The target is a CULT domain-containing protein from a Gammaproteobacteria bacterium: MNAEPVASARQGAARTIRARPRQASDHPAPTGKFLPAHNDAFAAQADRYLRCRTCGYAITRDRDRILVCDSHEHRCTNPHGIEYRIGCFREAPGVMETGAETLEYTWFAGYRWRIALCGGCSEHLGWGFRGQSGDRFFGLTLARLTVAY

The starting design is a 67-residue minibinder: QASKKLKAWQKSKLYKEYKEAQKEARKLFSDYTKTDANSKKGKKLLKKLNKVREKITKILKKFFPPN

Predicted complex (target, then binder):
């Protein structure tokens, strides 16, 4: 459960995964408009932090959950065959994005990515994605986050 | 799910370097938050932290690019 991907997530909860090992992205390009994915019925829960599981640093909030390609959650596989279950977020103030942006092996067509580290402990939490129009979201490995107030 | 590649990575020398760098970054960040960010000490700690984060990033790009 360190900076590594989730080791044993069972398939079942992900909504829109086209799983092909070692493939270039085959997701349709995102539309650039990201709808909220949180439940507004409980506004106090919308302010609830999702925290780094390793160190407790506040990373993002439930209110920041969004749908990308009609799903909040995506199961994505990197070129080494490692699967990640990511959640999509409009903002993630607790991450530190690092490195140059690149389209290489992106999971979302047209979106450049950068590595996102925990701002507190530098655990690898996922990636920041930025589209050609400047729209952005974060894909954060859900196994690396906890929910706590 | 754990794969053979994930298990081999976790046994590698590069993984050990990555984990050691994360431990160093965590300590530097802890010290930084206890220090006035505008002081000489605070600025020096931040420079060290950023350098360690660059090392972590280089390792991750060798093994964990998306897709």
């Amino acid at each position: 459960m360190n900076a590594e991907p989730v080791a044993s997530a069972r398939q079942g909860a992900a909504r829109t995964i086209r799983a092909r090992p070692r493939q270039a992205s085959d997701h349709p390009a995102p539309t650039g408009k990201f709808l909220p994915a949180h439940n507004d019925a409980f506004a106090a829960q919308a302010d609830r932090y999702l925290r780094c599981r390793t160190c407790g640093y506040a990373i993002t909030r439930d209110r920041d959950r969004i749908l990308v390609c009609d799903s909040h959650e995506h199961r994505c596989t990197n070129p080494h065959g490692i699967e990640y279950r990511i959640g999509c977020f409009r903002e993630a103030p607790g991450v530190m994005e690092t490195g140059a942006e690149t389209l290489e092996y992106t999971w979302f067509a047209g979106y450049r990515w950068r590595i996102a580290l925990c701002g507190g402990c530098s655990e690898h939490l996922g990636w920041g994605f930025r589209g050609q129009s400047g729209d952005r979201f974060f894909g954060l490995t859900l196994a690396r986050l906890t929910v706590a107030y | 799910q754990a794969s053979k590649k994930l298990k081999a990575w976790q046994k590698s020398k590069l993984y050990k370097e990555y984990k050691e760098a994360q431990k160093e970054a965590r300590k530097l960040f802890s010290d930084y938050t206890k220090t006035d960010a505008n002081s000489k000490k605070g600025k020096k700690l931040l420079k060290k932290l950023n350098k360690v984060r660059e090392k972590i990033t280089k390792i991750l790009k060798k093994f964990f690019p998306p897709n």

The target's site combines strands bearing Ile82, Thr98, Trp113, Ile115, Leu117 and Trp127 with loops around His80, Trp107 and Gly119 to His124. The binder's first helix meets His80, its second lies against Tyr57 and the Gly119 loop, its third crosses the strands, and its proline-rich tail reaches the tryptophans. All structures and changes in binding here are computed, not measured. Each candidate is made from, and compared with, the best design so far, called the template.

The first candidate changes Leu6 to Met, and computed binding is about level with the template. Neither side chain keeps steady contact with the target from this spot on the first helix, so exchanging one hydrophobic residue for another appears to matter little. Leu6 stays.

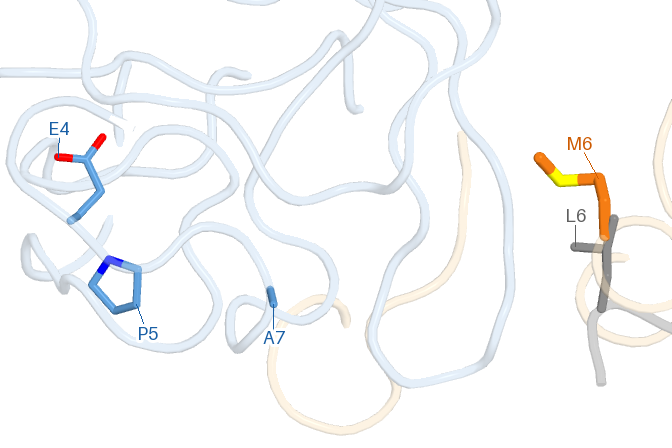
Leu6 to Met near target Glu4, Pro5 and Ala7, with the old side chain gray, the new one orange and target residues blue. Each close-up shows one of several predicted models, with close polar atoms joined by dashes; the text follows the consensus of the predictions, so the two can differ.

With Phe29 to Ala, the binder is predicted to bind less strongly. From the second helix, the phenylalanine ring rests on target Tyr57, Gly119 and Gly120, whereas alanine only grazes Gly120. Glycines leave their backbone exposed for a flat ring to cover, and a methyl group probably cannot fill that space. Phe29 is retained.

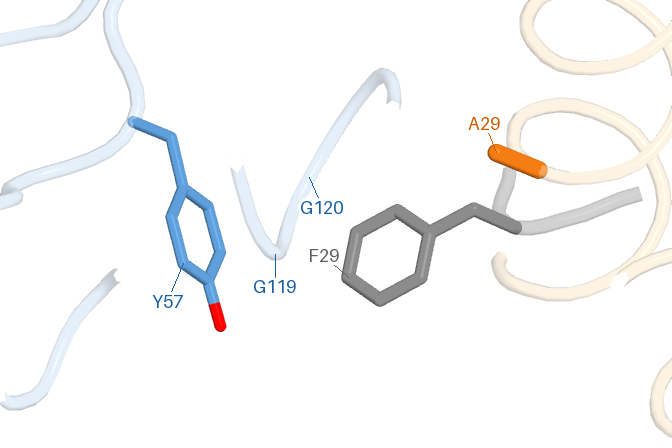
Phe29 to Ala beside target Tyr57, Gly119 and Gly120.

Lys5 to Phe is beneficial for modelled binding. The lysine, on the first helix, lies against target His80 alone, while the ring reaches Ile82 as well. Binder Leu6 also settles onto Ile82, and Asn67 gains contact with target Asn78 and Pro79. A histidine and an isoleucine plausibly suit an aromatic partner better than a flexible, charged one. Phe5 enters the template.

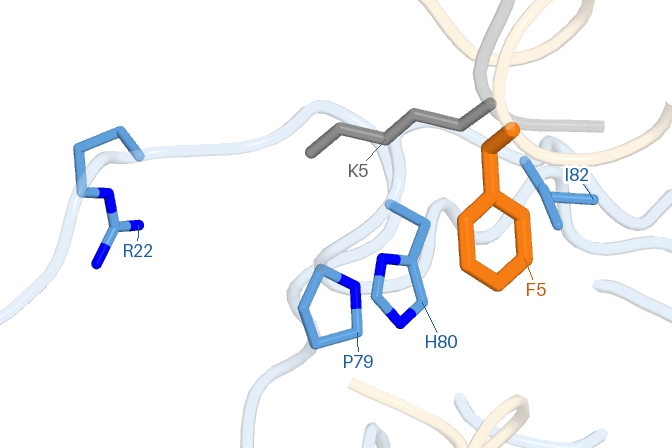
Lys5 to Phe with target Arg22, Pro79, His80 and Ile82.

I read Ala2 to Met with Phe63 to Ile as a predicted loss. Ala2 fits against target Gly81 and Ile82, but methionine finds no lasting contact, perhaps because it is too long for so close an approach. At the end of the third helix, residue 63 keeps its backbone hydrogen bond to target His80, while binder Asn67 leaves Asn78 and Pro79. Either substitution could be responsible, and neither is kept.

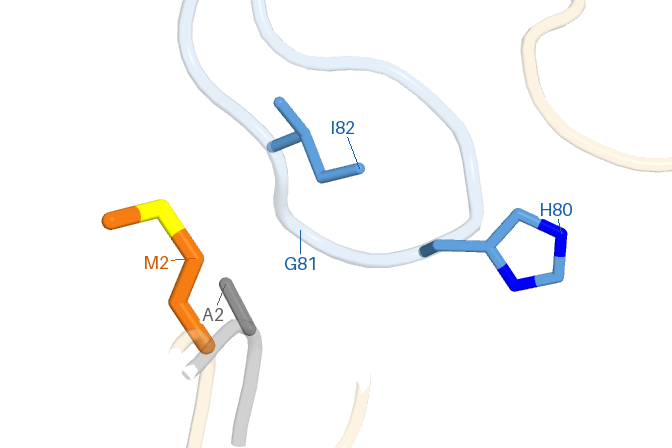
Ala2 to Met near target His80, Gly81 and Ile82.

Given Lys61 to Ala and Asn67 to Gly, the binder is expected to bind far more readily. On the third helix, Lys61 hydrogen-bonds to the backbone of target Ala100 and lies on Trp113 and Ile115; alanine keeps only Trp113. At the tail's tip, glycine gives up the asparagine's packing and its bond to target Trp107, but preserves the backbone pairing with Tyr105. Further away, binder Arg26 gains a salt bridge to Glu123 and Arg53 a hydrogen bond to the Gly120 backbone, although binder Thr57 and Phe63 lose hydrogen bonds.

Trimming these side chains may let the whole binder seat better, and it removes a charge from a hydrophobic surface. Their separate contributions are unknown, and both join the template.

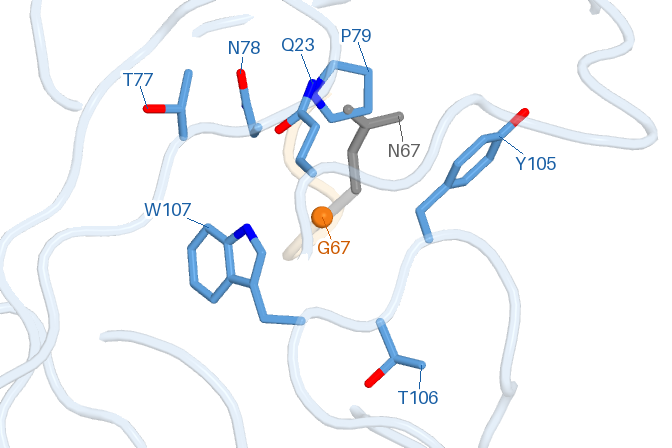
Asn67 to Gly among target Asn78, Pro79, Tyr105, Thr106 and Trp107.

Phe5 to Leu with Pro65 to Trp computes as strongly negative for binding. Leucine holds target His80 but misses Ile82. In the tail, tryptophan touches the same Pro79, Tyr105 and Trp113 as proline, adding bulk without new partners and removing proline's backbone restraint. The binder's Arg26 salt bridge and its Arg53 bond to Gly120 also vanish, suggesting a disturbance across the interface. The template is unchanged.

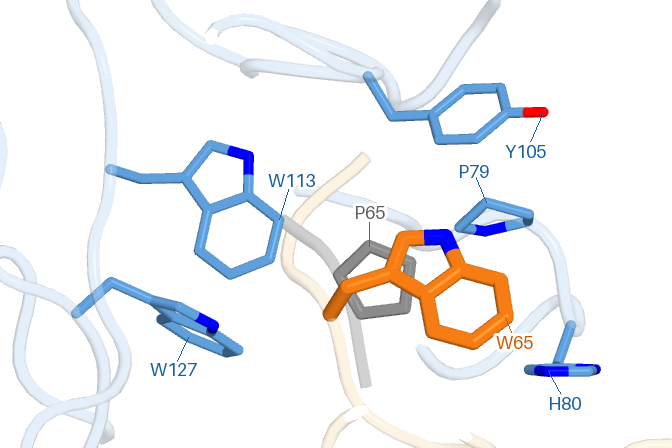
Pro65 to Trp beside target Pro79, Tyr105, Trp113 and Trp127.

The candidate carrying Leu6 to Glu and Gln10 to Arg is predicted to bind much less strongly. In this template Leu6 touches target Glu4 and Ile82, and glutamate holds neither; residue 10 has no steady contact before or after. The binder shifts on the target and loses the Arg26 salt bridge. An acid is probably a poor neighbor for an isoleucine and another acid, though the arginine may contribute. Both are discarded.

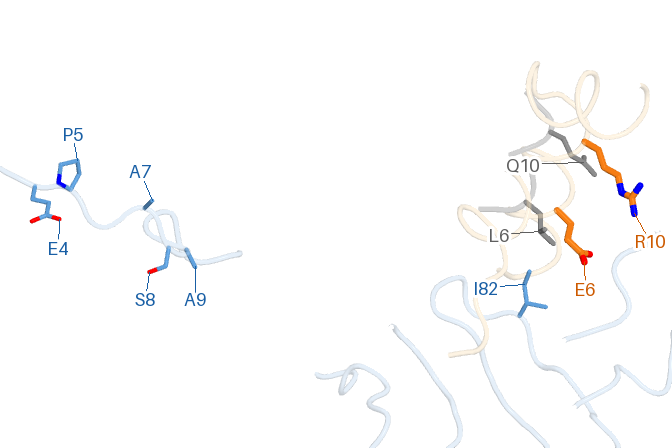
Leu6 to Glu and Gln10 to Arg near target Glu4 and Ile82.

For modelled binding, Leu6 to Lys with Phe63 to Tyr is harmful. Lysine still reaches target Ile82 but loses Glu4, despite their opposite charges. Tyrosine, like the phenylalanine, only brushes target Asn78 and His80. Charge beside Ile82 may be the cost, but these small contact changes do not settle it. The template stands.

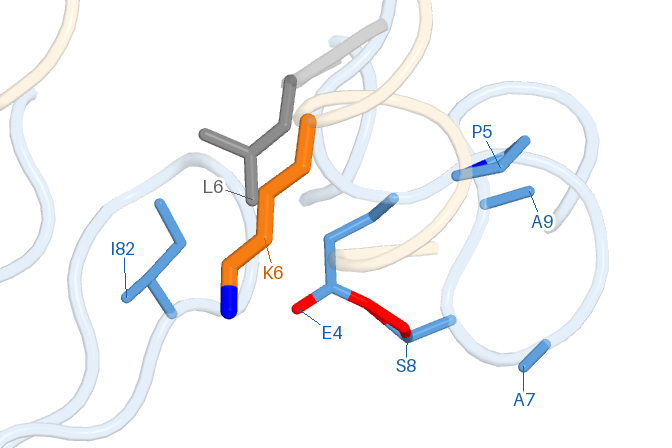
Leu6 to Lys near target Glu4 and Ile82.

Leu6 to Phe with Phe29 to Leu amounts to a large predicted loss. Phe6 keeps target Ile82 and drops Glu4. Leu29 keeps Gly120 but, like alanine earlier, fails to reach Tyr57. Binder Arg26 and Arg53 also lose contacts with the neighboring loop. This fits a need for a ring at position 29, although the change at position 6 could share the blame. Neither carries forward.

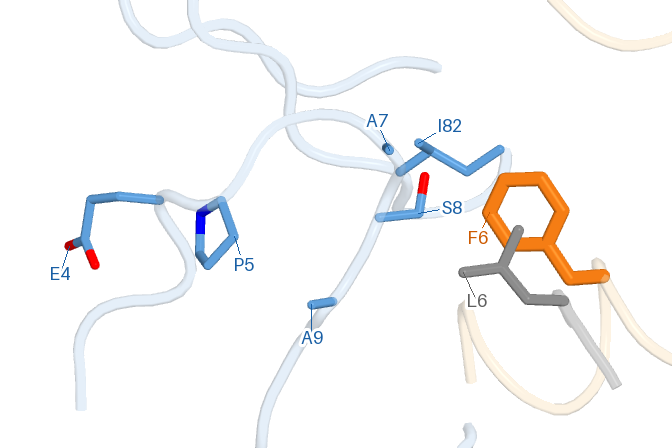
Leu6 to Phe near target Glu4 and Ile82.

After Ala25 to Gly and Arg26 to Tyr, the binder is expected to bind less readily. Glycine loses a faint contact with target Ser122 and generally makes a helix less stable. Tyrosine lies on target Cys55, Gly120 and Cys121 but cannot replace the salt bridge to Glu123, and binder Arg53 loses its bonds to Gly120 and Ser122. The added packing seems a poor trade for these polar links, so the pair is dropped.

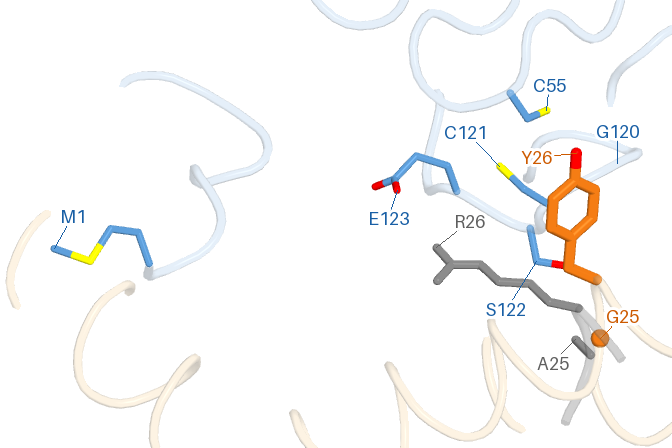
Arg26 to Tyr and Ala25 to Gly with target Cys55, Gly120, Cys121, Ser122 and Glu123.

Computed against the template, Leu6 to Ile with Leu60 to Gln is sharply negative. Ile6 retains target Ile82 and loses Glu4. On the third helix, Gln60 keeps the leucine's partners, target Ile115 and His124, and adds a hydrogen bond to the histidine, yet the Arg26 salt bridge and the Arg53 bond to Gly120 disappear. Placing an amide against Ile115 may cost more than its new bond returns, though it is not tested alone. Both leucines stay.

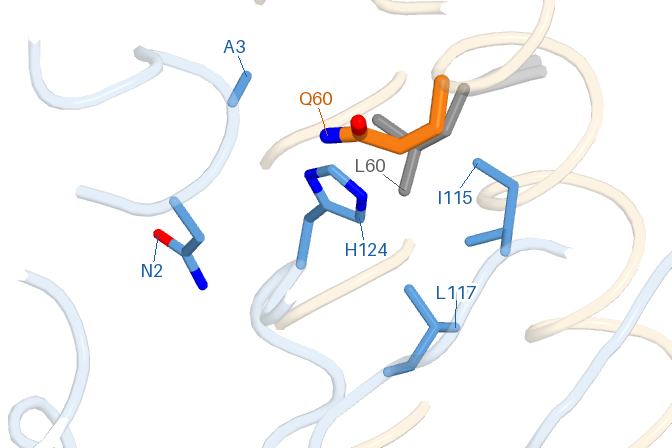
Leu60 to Gln beside target Ile115, Leu117 and His124.

With Trp9 to Phe, predicted binding is much weaker. Neither ring, on the first helix, contacts the target steadily, and the only loss is the backbone bond between binder Pro66 and target Trp107. Local contacts do not explain so large an effect; the tryptophan may support the binder's own fold. Trp9 remains.

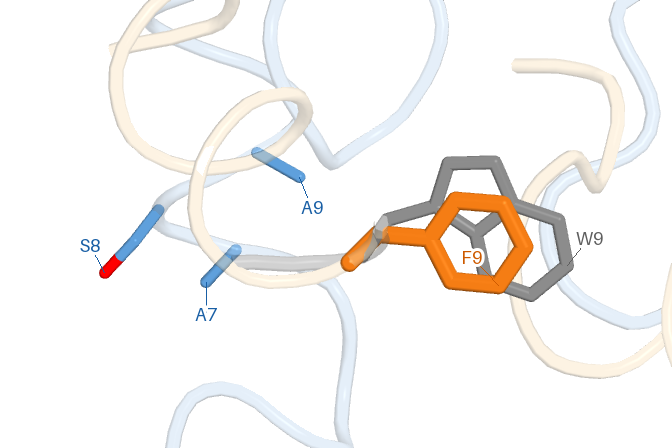
Trp9 to Phe near target Ala7, Ser8 and Ala9.

Phe29 to Trp makes little difference to modelled binding. The larger ring covers the same target Tyr57 and Gly120. Set beside the alanine and leucine results, this suggests that an aromatic face is what counts and that extra size adds nothing. The template keeps Phe29.

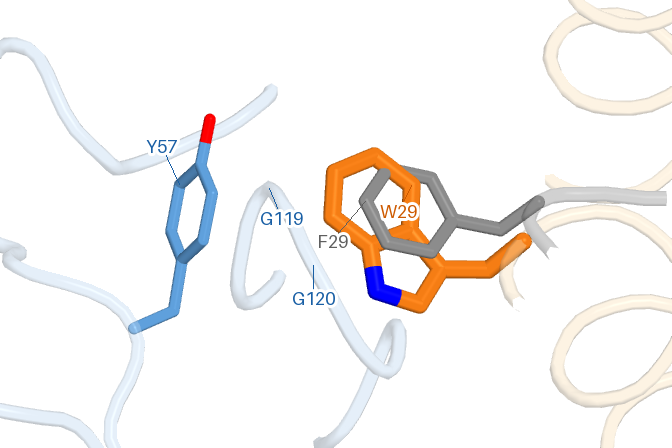
Phe29 to Trp beside target Tyr57, Gly119 and Gly120.

I count Glu54 to Tyr with Thr57 to Ala as a predicted gain. Both sit on the third helix. Glutamate touches target Thr98, while tyrosine rests on Gly99. Alanine keeps the threonine's contacts with Thr98 and Ile115 and gives up Leu117, and binder Ala61 now reaches Ile115. A smaller side chain may let the helix lie closer to the strands while the ring covers exposed glycine backbone. The effects cannot be separated, and both enter the template.

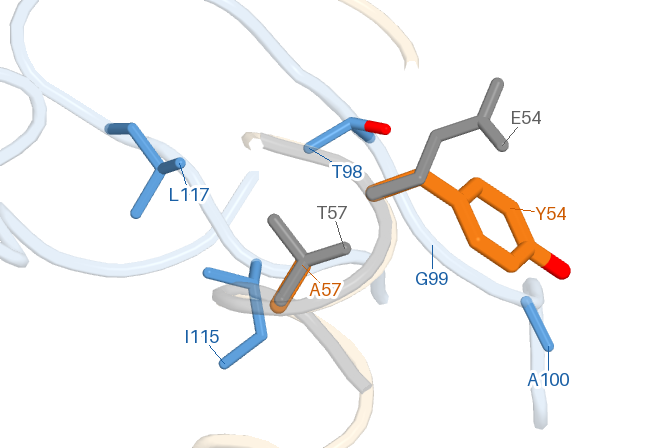
Thr57 to Ala and Glu54 to Tyr with target Thr98, Gly99, Ile115 and Leu117.

With Arg53 to Leu and Ile56 to Phe, the binder is expected to bind far less readily. From the third helix, Arg53 lies along target Leu117 and hydrogen-bonds to Ser122 and the backbones of Gly119 and Gly120. Leucine can make none of these side-chain bonds and instead touches Met96 and Thr98. Phe56 keeps target Leu117 and adds Ser122, while binder Phe29 loses Tyr57. The missing arginine bonds are the likeliest cause, though the bulkier ring may also crowd the loop. Neither is adopted.

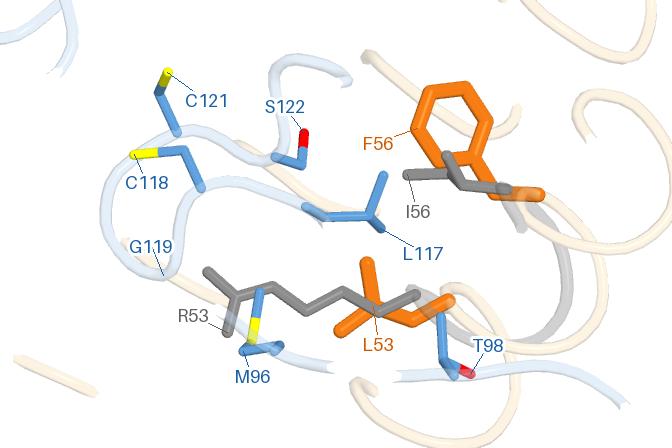
Arg53 to Leu and Ile56 to Phe with target Met96, Thr98, Leu117, Gly119 and Ser122.

Arg26 to Leu with Pro65 to Ala computes as negative for binding. Leucine touches target Cys121 but forfeits the Glu123 salt bridge, and once again binder Arg53 loses its bond to Gly120. Alanine keeps target Tyr105 and Trp113 but loses Pro79, and probably loosens the tail. Either could account for the decline, and the template is retained.

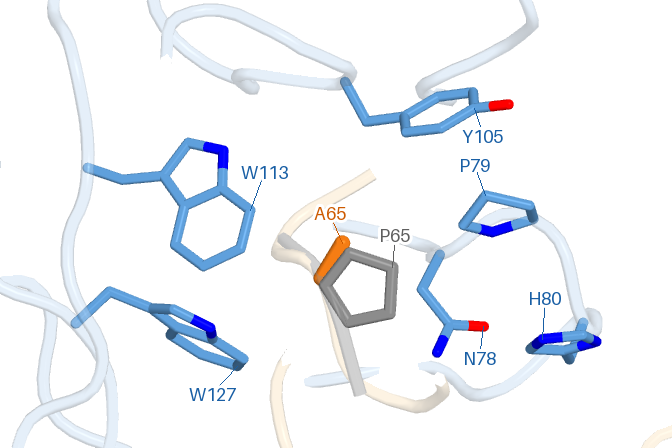
Pro65 to Ala among target Pro79, Tyr105, Trp113 and Trp127.

The best design combines Lys5 to Phe, Glu54 to Tyr, Thr57 to Ala, Lys61 to Ala and Asn67 to Gly. It is predicted to bind far better than the start, with a confidently modelled interface.

Its sequence is: QASKFLKAWQKSKLYKEYKEAQKEARKLFSDYTKTDANSKKGKKLLKKLNKVRYKIAKILAKFFPPG

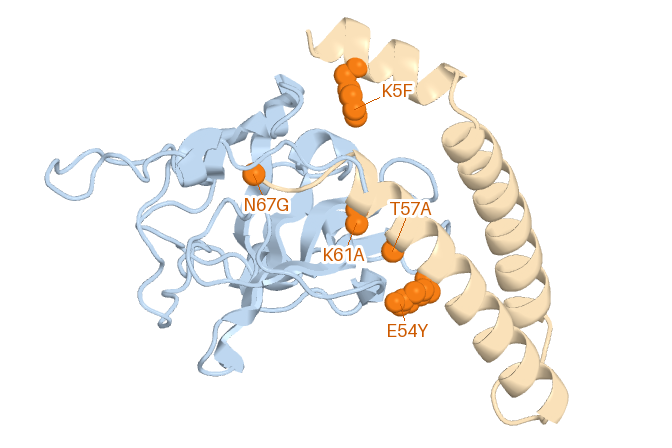
The final complex, with the target pale blue, the binder pale orange and side chains that differ from the start as orange spheres.

For this target, the predictions favor aromatic rings at binder position 5, against His80 and Ile82, and at position 29, against Tyr57 and Gly120. They favor Arg53 bonding into the target's Gly119 to Ser122 loop, with Arg26 pairing with Glu123. Across the strands, the preferred binder face is compact and nonpolar, with Ile56, Ala57, Leu60 and Ala61 flanked by Tyr54. The tail does best with Pro65 and Pro66 against the target's aromatic cluster and Gly67 pairing with the Tyr105 backbone. On the first helix, Ala2 and Leu6 are worth keeping, as is Trp9 despite its lack of steady target contact.

The predictions argue against charge at position 6, a polar residue at 60, a non-aromatic one at 29, and replacing either arginine or Pro65. Most of those warnings rest on paired substitutions, so they are less certain than the single-substitution results at positions 5, 9 and 29.